Mutating an antibody Fv against Brachybacterium ESAT-6

The target is ESAT-6 from Brachybacterium, a small helical protein of the type VII secretion system (Wss), though the sequence used may cover only one domain. The binder is an antibody Fv. All structures and binding outcomes here are model predictions, not measurements.

Target sequence: MKKGMNPEAVEQMGTTAETSGEDVNTIYTTVQGRVTDFDWTGEDRDKYVSEFEGTLGGLVQDVVTQLGEFAERAKKNAQQQREASS

Starting Fv: VH: QVQLVQSGAEVKKPGASVKVSCKASGYQFLLNGLHWVRQAPGQGLEWMGTIKNFHGKTNYAQKFQGRVSMTRDTSTSTVYMELSSLRYEDTAVYYCARSLYYPDDDYPYKIYEVFDYWGQGTLVTVSS VL: QSVLTQPASVSGSPGQSITISCTGTSSDIDDDADISWYQQHPGKAPKLMIYEHNRRRSGVSSRFSGSKSGNTASLTISGLQAEDEADYYCFSSDDSGYAVFGGGTKLTVL

A model of the two together, with the target as the first chain:
């Protein structure tokens, strides 16, 4: 028998992870707007934007993806707890 | 390099459905939303709706509620727009566009969108 | 439901300046309106020119400028060239993801 959070608390943990992923994504796209808006001088504006979207964007996408997977697992666990209790 | 490549032109009969694809590359697909905009021959641009690729949630223009469905496939970085119950007036070029967010300089807590990259457009012709 | 009204057409001669207006029919296009402008040549996708009513996209000629007064945004093109002949659209969005384009303005360079 699993001793832990009830299904509603587990589902809320999943919702929090999903909402946190959305917030991280919004922060990223807001900074992305500023990076592309900046008046780059010198050699290569496309280079700096490409590094931001490639390198930082890749890390942010990994975080967002893992939060989504945690949210999905929490939803499945909550459903299994409800089914075991009914 | 950011690219949005759309599926090819389609000819459909009234009452049918069409599904147009938009494959994204050159950026992190989940992190930017995609919008669909259409343009009938000789007419202006008409916003249809948006999908946030992060979680797949959609907002549709009221005119298209009940006829449009937007979905995404994260494994192929592709967004789909399906328009059902086609009419002759649905003949148009359909564009997908990547959104870019940025805060307002005067009101930094206010965020707004622009479309920084566009697909090549997909002509859908509705004829008998 | 916001509505953005543009003149159907404007014209000018090479070297002249012209202005295209975009007027909101609701309070959403007043002091706080975020207006962007798109240029579209025939057969091509639209191109972002101006955002936040007066900011030029990187790589857009300084001949293009934007302004706003009250509930009217304006796109001004100075030193008109033949390549400026296109359709121009104003655009506004809100933070709910809803968006609207103006009706478009055909610019003819005579």
């Amino acid at each position: 028998m699993k001793k832990g959070m009830n299904p509603e608390a587990v589902e809320q943990m999943g919702t929090t992870a999903e909402t946190s992923g959305e917030d991280v994504n919004t922060i990223y796209t807001t900074v992305q707007g500023r990076v592309t808006d900046f008046d780059w001088t010198g050699e290569d504006r496309d280079k700096y934007v490409s590094e931001f979207e490639g390198t930082l964007g890749g890390l942010v996408q990994d975080v967002v993806t893992q939060l989504g997977e945690f949210a999905e697992r929490a939803k499945k666990n909550a459903q299994q707890q409800r089914e075991a209790s009914s | 390099q950011v690219q949005l490549v759309q599926s090819g032109a389609e000819v459909k009969k009234p009452g049918a459905s069409v599904k147009v694809s938009c494959k994204a590359s050159g950026y992190q697909f989940l992190l930017n939303g995609l919008h669909w905009v259409r343009q009938a021959p000789g007419q202006g641009l008409e916003w249809m709706g948006t999908i946030k690729n992060f979680h797949g949630k959609t907002n549709y223009a009221q005119k298209f509620q009940g006829r449009v469905s937007m979905t995404r496939d994260t494994s192929t970085s592709t967004v789909y727009m399906e328009l059902s119950s086609l009419r002759y007036e649905d003949t148009a070029v359909y564009y997908c566009a990547r959104s870019l967010y940025y805060p307002d300089d005067d009101y930094p807590y206010k965020i707004y969108e622009v479309f920084d990259y566009w697909g090549q457009g997909t002509l859908v012709t509705v004829s008998s | 439901q916001s509505v953005l009204t543009q003149p159907a057409s404007v014209s000018g001669s090479p070297g002249q300046s012209i202005t295209i207006s975009c007027t909101g029919t609701s309070s959403d296009i007043d002091d706080d309106a975020d207006i962007s402008w798109y240029q579209q040549h025939p057969g091509k996708a639209p191109k972002l020119m101006i955002y936040e009513h007066n900011r030029r996209r990187s790589g857009v000629s300084s001949r293009f400028s934007g302004s706003k007064s009250g509930n009217t945004a304006s796109l001004t093109i100075s030193g008109l060239q033949a390549e400026d002949e296109a359709d121009y659209y104003c655009f506004s969005s809100d933070d709910s993801g809803y968006a609207v384009f103006g009706g478009g303005t055909k610019l003819t360079v005579l």

The site is helical and mixes polar and nonpolar surface. Heavy-chain residues carry the prefix H:, light-chain residues L:, and target residues none; numbering runs sequentially along each chain. At the start, CDR-H1 lies against Tyr28, Gln32 and the stretch from Gly54 to Gln61, while CDR-H2 reaches Glu22 and Val64. CDR-H3 runs from Thr26 to Arg34, and the light chain meets Asp37. Each variant is built on and compared with the template, the best design so far, which stays in place unless a variant improves on it.

The first variant combines H:F29E, H:L31Y and H:Y101R and is computed to be strongly unfavorable. In the template, the H:Phe29 backbone hydrogen-bonds to Gln61, H:Leu31 nestles among Tyr28, Gly57, Val60 and Gln61, and H:Tyr101 rests on Thr29. The variant cannot be placed reliably on the target. A bulky ring may crowd the leucine's niche, but either new charge could also be responsible.

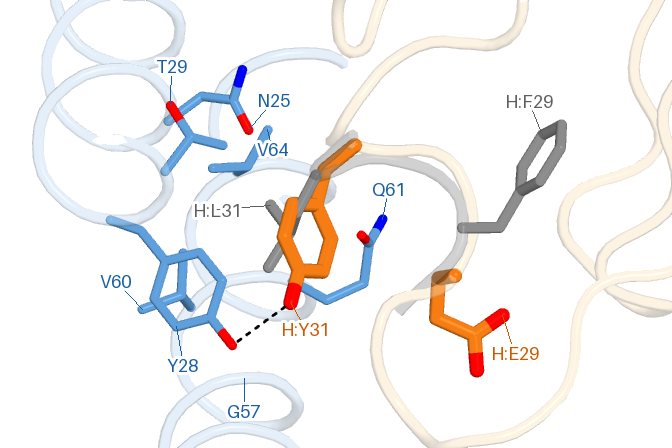
H:L31Y and H:F29E near Tyr28, Val60 and Gln61, with old side chains gray, new ones orange and target residues blue. The close-ups each come from a single predicted structure, whose polar contacts are dashed; the description keeps to bonds found in a majority of the models.

L:R57T is computed to be neutral. L:Arg57 in CDR-L2 only grazes Thr36, and threonine makes no lasting contact. Hydrogen bonds appear from the H:Leu31 backbone to Thr29 and from L:Ser58 to Arg45, without net benefit.

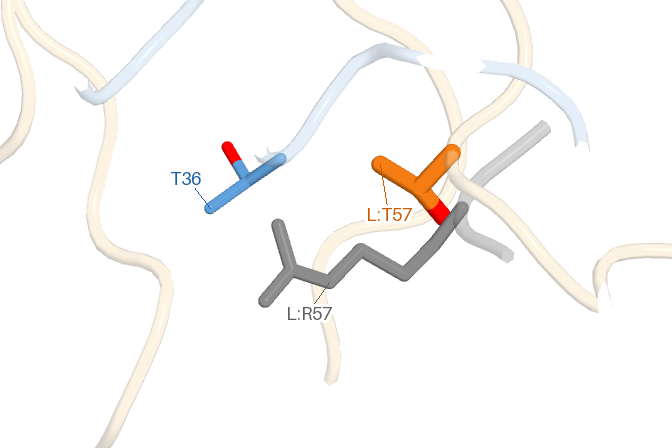
L:R57T beside Thr36.

Pairing H:L31I with L:R57E is computed to be highly unfavorable, and no dependable binding mode emerges. Isoleucine is as hydrophobic as leucine but branches closer to the backbone, which may fit poorly between Tyr28 and Val60. The glutamate might instead be repelled by Asp37, so neither mutation can be singled out.

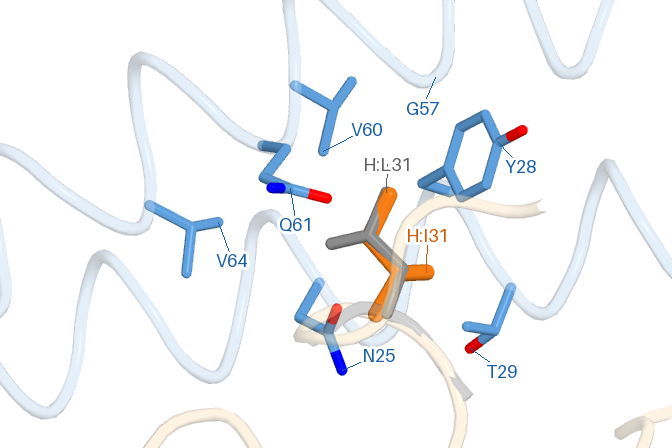
H:L31I among Tyr28, Gly57, Val60 and Gln61.

H:D105A with L:Y51H leaves predicted binding about the same. Alanine gives up the salt bridge to Arg34. Histidine at framework position L:51 keeps the hydrogen bond to Asp37 but loses the tyrosine's packing. Meanwhile H:Tyr102 settles against Asp37 and bonds to the Gly33 backbone, perhaps compensating.

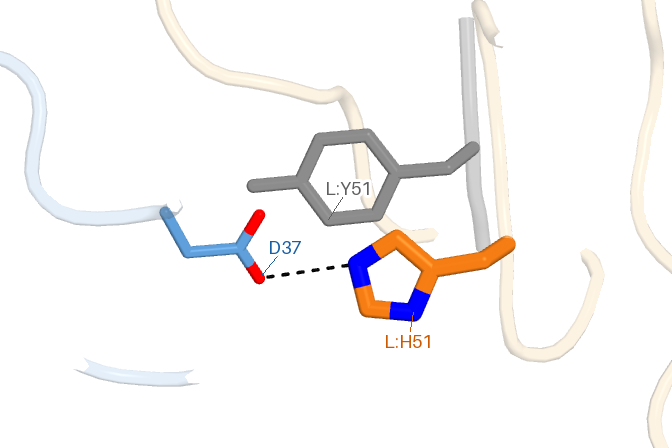
L:Y51H next to Asp37.

H:L100Y is computed to be unfavorable. H:Leu100 in CDR-H3 lies against Gln32 and Gly33, whereas with tyrosine the complex becomes uncertain. Glycine lets a partner come very close to the helix, and a larger, rigid ring probably cannot sit in the same space.

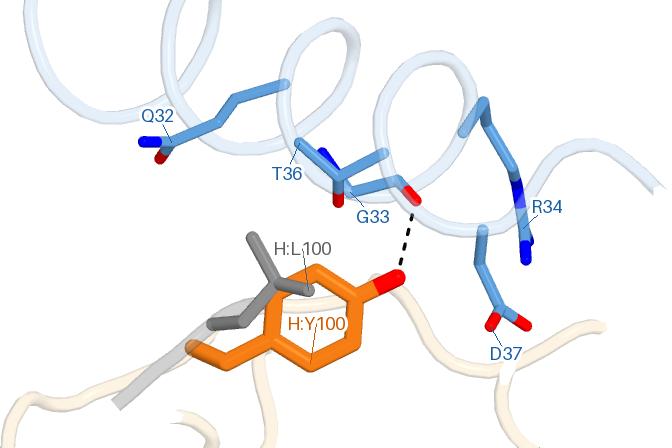
H:L100Y near Gln32 and Gly33.

Together, H:N32R, H:Y101K and H:P103I are computed to be favorable. H:Arg32 keeps the asparagine's hydrogen bond to Gln32 and also leans on Thr29. H:Lys101 trades the tyrosine's packing against Thr29 for a backbone hydrogen bond. H:Ile103 retains the proline's backbone bond to Arg34, adds one to Thr30, and moves its packing from Thr30 to Thr26.

Elsewhere, H:Leu31 gains contact with Asn25 and H:Leu100 with Thr29, while H:Gln28 and H:Leu30 lose their hydrogen bonds to Gln61. A closer fit along the threonine-rich helix plausibly outweighs those losses, though this variant alone cannot divide the credit. It becomes the template.

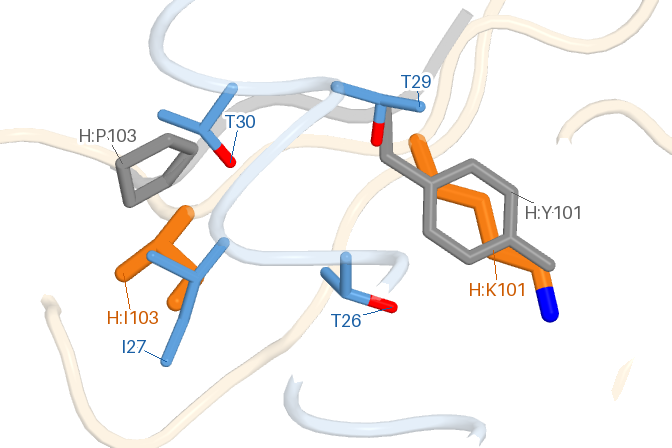
H:P103I and H:Y101K along Thr26, Thr29 and Thr30, with the old binder laid onto the new pose.

The combination of H:L31N and H:I103Y is computed to be strongly unfavorable, with no trustworthy placement of the Fv. H:Leu31 now contacts Asn25, Tyr28, Val60, Gln61 and Val64, a largely nonpolar niche that a polar amide should suit poorly. Tyrosine may also be too large for the isoleucine's place against Thr26.

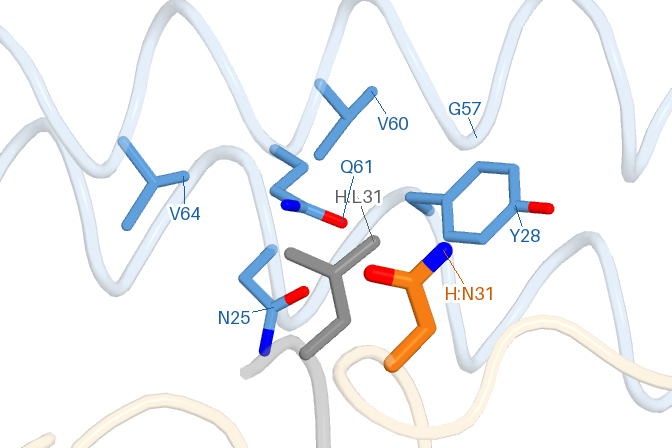
H:L31N among Asn25, Tyr28, Val60 and Val64.

For L:R55D, the computed effect is very unfavorable. L:Arg55 in CDR-L2 lies against Arg34 despite their like charges. Aspartate might be expected to turn that repulsion into a salt bridge, yet the variant finds no well-defined pose.

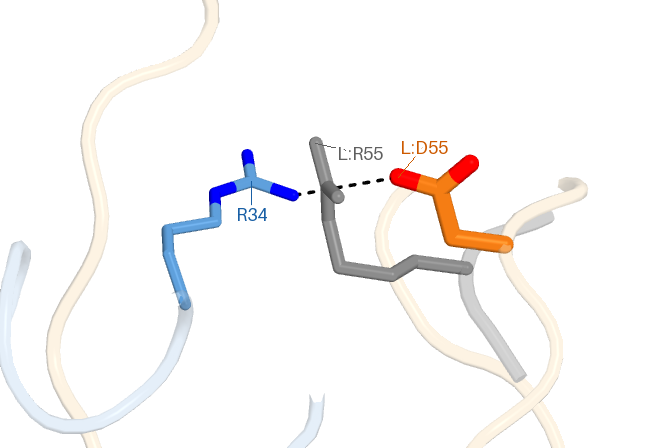
L:R55D beside Arg34.

L:R55E is also computed to be strongly unfavorable. Glutamate reaches farther than aspartate, but the complex is again uncertain, so short reach is unlikely to be the whole problem. The contacts do not explain the result. The arginine may support its own loop, or an acid here may be repelled by Asp37.

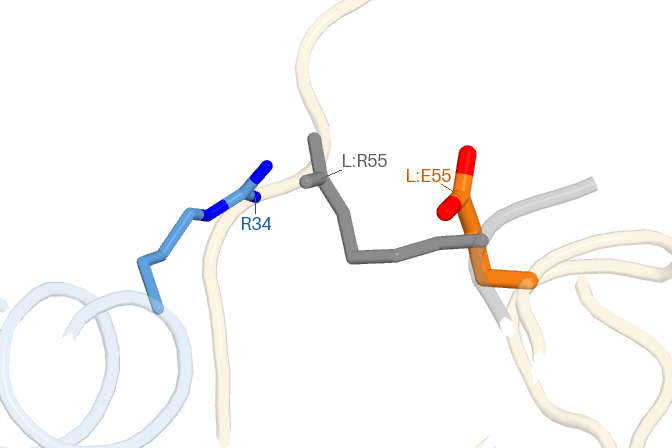
L:R55E beside Arg34.

Restoring proline with H:I103P is computed to be unfavorable. The packing against Thr26 and the backbone bonds to Thr30 and Arg34 give way to a glancing contact with Thr30. H:Tyr102 also leaves Thr30, H:Asp105 loses its salt bridge, and H:Phe54 leaves Gly68. Proline has no backbone NH and restricts loop shape, which may explain the spreading losses. This reversion isolates H:Ile103 as a contributor to the template.

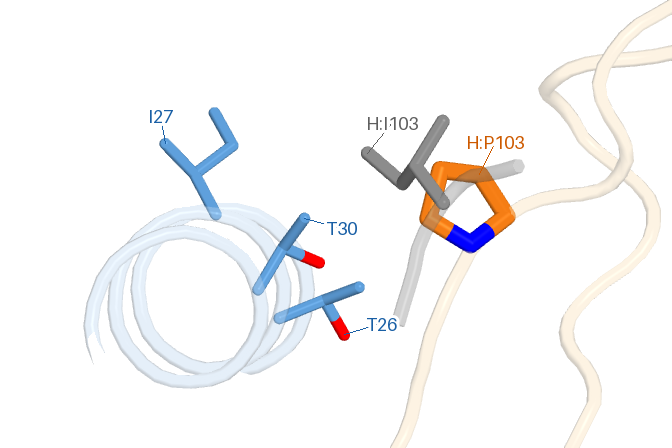
H:I103P near Thr26, Ile27 and Thr30.

H:Q28K plus H:R32L is computed to make little difference. H:Gln28 bonds to the Glu53 backbone and lies against Gly57 and Gln61, while lysine keeps only the Gly57 contact. H:Leu32 still rests on Thr29 but cannot hydrogen-bond to Gln32, and L:Arg55 loses its packing against Arg34. Why these losses cost so little is unclear.

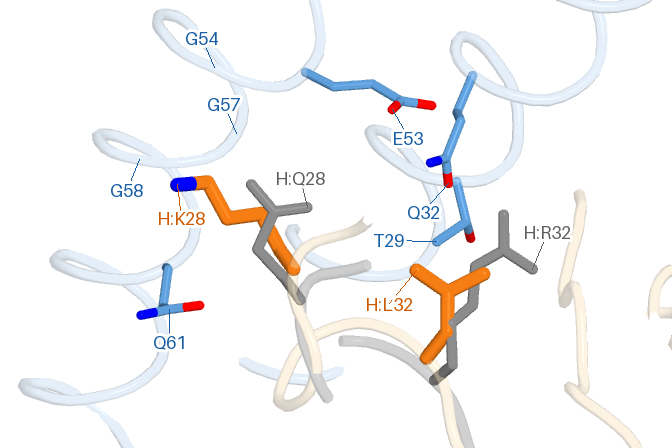
H:Q28K and H:R32L with Thr29, Gln32, Glu53, Gly57 and Gln61.

With H:I103L, the computed outcome is essentially unchanged. Leucine reproduces both the packing against Thr26 and the backbone bonds to Thr30 and Arg34. The position appears to accept a medium aliphatic side chain with either branching pattern. The template keeps isoleucine.

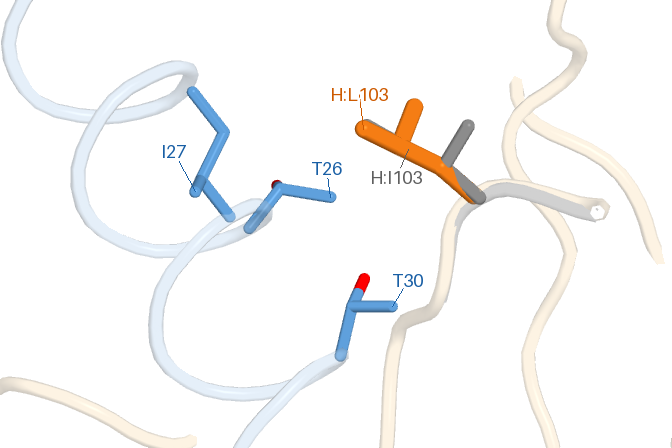
H:I103L near Thr26, Ile27 and Thr30.

A variant carrying H:L31E, H:F54V and L:S58E is computed to be highly unfavorable, and its position on the target is unresolved. Glutamate brings charge into the H:Leu31 niche. Valine shrinks the side chain that covered Glu22, Val64 and Gly68. L:Ser58 lies against Asp37 and bonds to it through the backbone, so an acid there risks repulsion. Any of these could contribute.

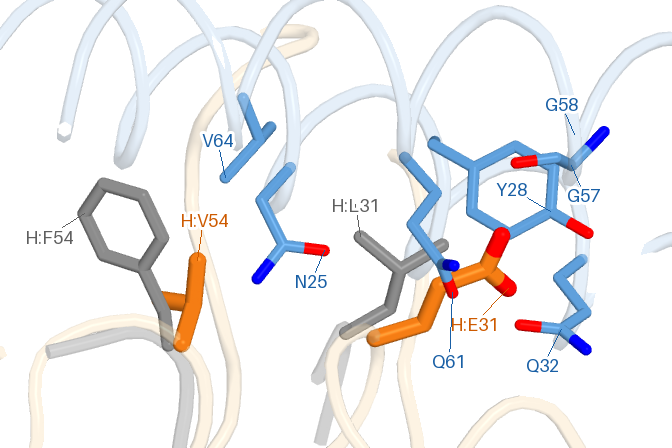
H:L31E and H:F54V near Tyr28, Gln61 and Val64, with the variant laid onto the template's pose.

On its own, H:L31D is computed to be strongly unfavorable, leaving no reliable pose. Aspartate is too short and polar to cover Tyr28, Val60 and Val64 as leucine does, and burying its charge should be costly. This is direct evidence that the position matters. The tyrosine, isoleucine, asparagine and glutamate variants are consistent with a preference for leucine, but each carried other mutations.

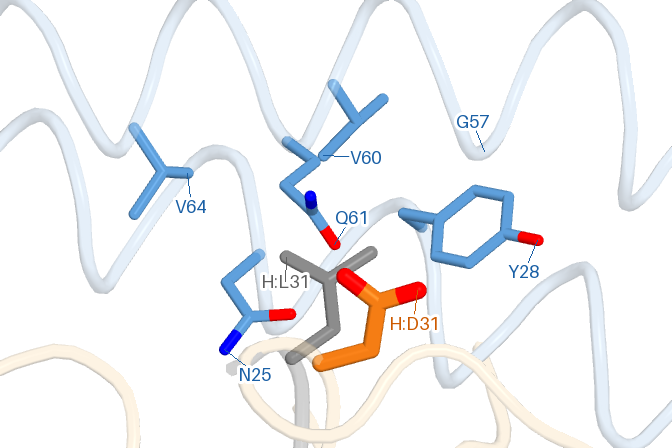
H:L31D near Tyr28, Val60 and Val64, with the variant laid onto the template's pose.

H:I103S with L:R57Q is computed to be unfavorable. Serine keeps the backbone bond to Thr30 but loses the one to Arg34 and the packing against Thr26. L:Arg57 forms a salt bridge with Asp37 in this template, whereas glutamine only brushes that residue. Both losses could matter, and the first fits a preference for nonpolar bulk at H:103.

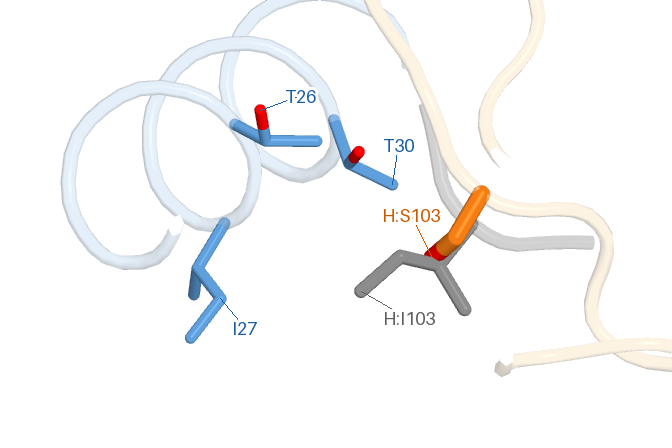
H:I103S near Thr26, Ile27 and Thr30.

The single mutation H:Q28R is computed to be favorable. Arginine preserves the bond to the Glu53 backbone and the contact with Gly57, and adds hydrogen bonds to the Gly54 backbone and Gln61, although H:Leu31 slips off Val64. Its broad guanidinium group can donate hydrogen bonds in several directions. Lysine formed none of these bonds, suggesting that geometry matters beyond charge. H:Arg28 joins the template.

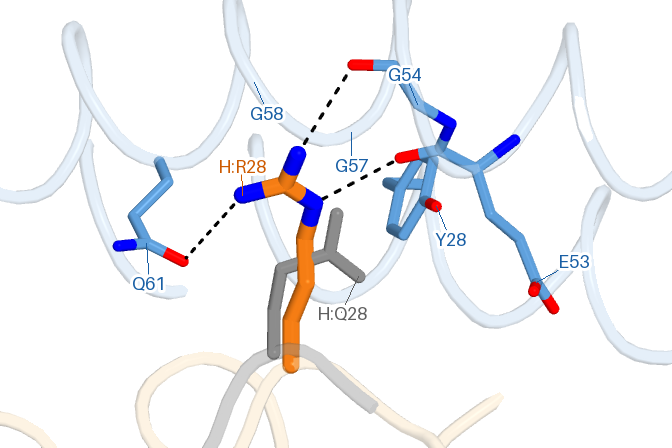
H:Q28R near Glu53, Gly54, Gly57 and Gln61.

Introducing H:D105H and H:V114Y is computed to be favorable. Histidine replaces the salt bridge to Arg34 with a faint contact, and tyrosine just reaches Gly33, where valine made no stable contact. H:Ile103 gains packing against Ile27, and L:Tyr51 against Asp37. However, H:Arg32 leaves Thr29, H:Ile103 loses its bond to Arg34, and L:Arg57 loses its salt bridge. The contacts offer no clear explanation, though CDR-H3 may sit better overall. Both mutations are carried forward.

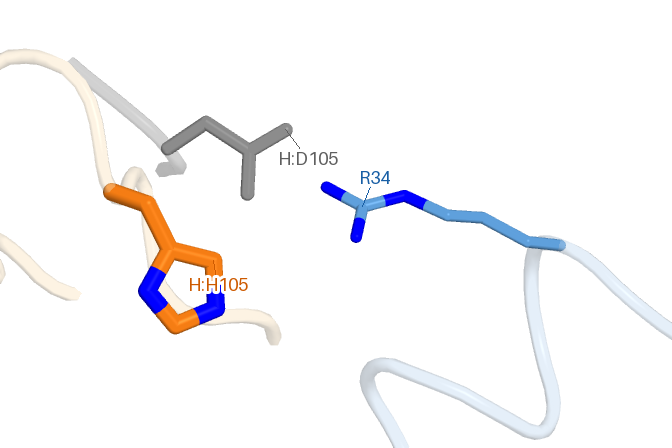
H:D105H beside Arg34.

H:R28H, H:F54Y and H:Y102P together are computed to be strongly unfavorable, and the model cannot settle on a complex. Histidine probably cannot span the arginine's bonds to Glu53, Gly54 and Gln61. Tyrosine adds a hydroxyl where H:Phe54 meets Glu22 and Val64. Proline removes the ring resting on Thr30 and constrains CDR-H3. Their separate effects are unknown.

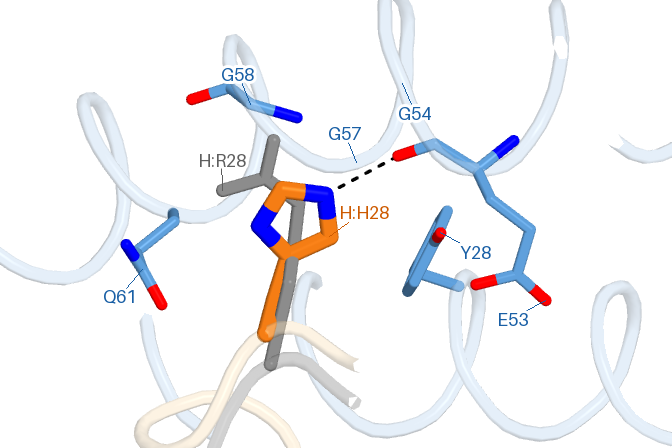
H:R28H near Glu53, Gly54, Gly57 and Gln61.

The best design therefore carries H:Q28R, H:N32R, H:Y101K, H:P103I, H:D105H and H:V114Y, with the light chain unchanged. It is computed to be far more favorable than the starting Fv, and its predicted interface is moderately confident.

Final Fv: VH: QVQLVQSGAEVKKPGASVKVSCKASGYRFLLRGLHWVRQAPGQGLEWMGTIKNFHGKTNYAQKFQGRVSMTRDTSTSTVYMELSSLRYEDTAVYYCARSLKYIDHDYPYKIYEYFDYWGQGTLVTVSS VL: QSVLTQPASVSGSPGQSITISCTGTSSDIDDDADISWYQQHPGKAPKLMIYEHNRRRSGVSSRFSGSKSGNTASLTISGLQAEDEADYYCFSSDDSGYAVFGGGTKLTVL

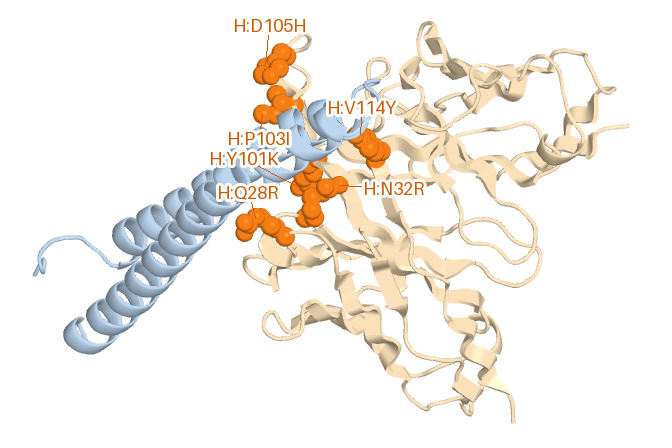
The final complex, with the target pale blue, the binder pale orange and side chains that differ from the start as orange spheres.

Against this target, the predictions favor aliphatic side chains fitted closely to the helices: leucine at H:31 between Tyr28 and Val60, leucine at H:100 against Thr29 and Gly33, and isoleucine or leucine at H:103 against Thr26. They also favor arginine at H:28, bonding to Gln61 and the backbone of Glu53 and Gly54.

Supporting contacts, less directly tested, include backbone bonds from H:Lys101 and H:Ile103 to Thr29 and Thr30, H:Arg32 with Gln32, and H:Phe54 against Val64. H:Lys52 and H:Lys57 pair with Glu22 and Glu18, while L:Tyr51 and L:Ser58 bond to Asp37.

The predictions disfavor an acid at H:31, and probably other replacements there, as well as tyrosine at H:100 and proline at H:103. They give little reason to pursue charge pairing with Arg34: the salt bridge from H:105 appears dispensable, and either acid at L:55 is computed to be strongly unfavorable.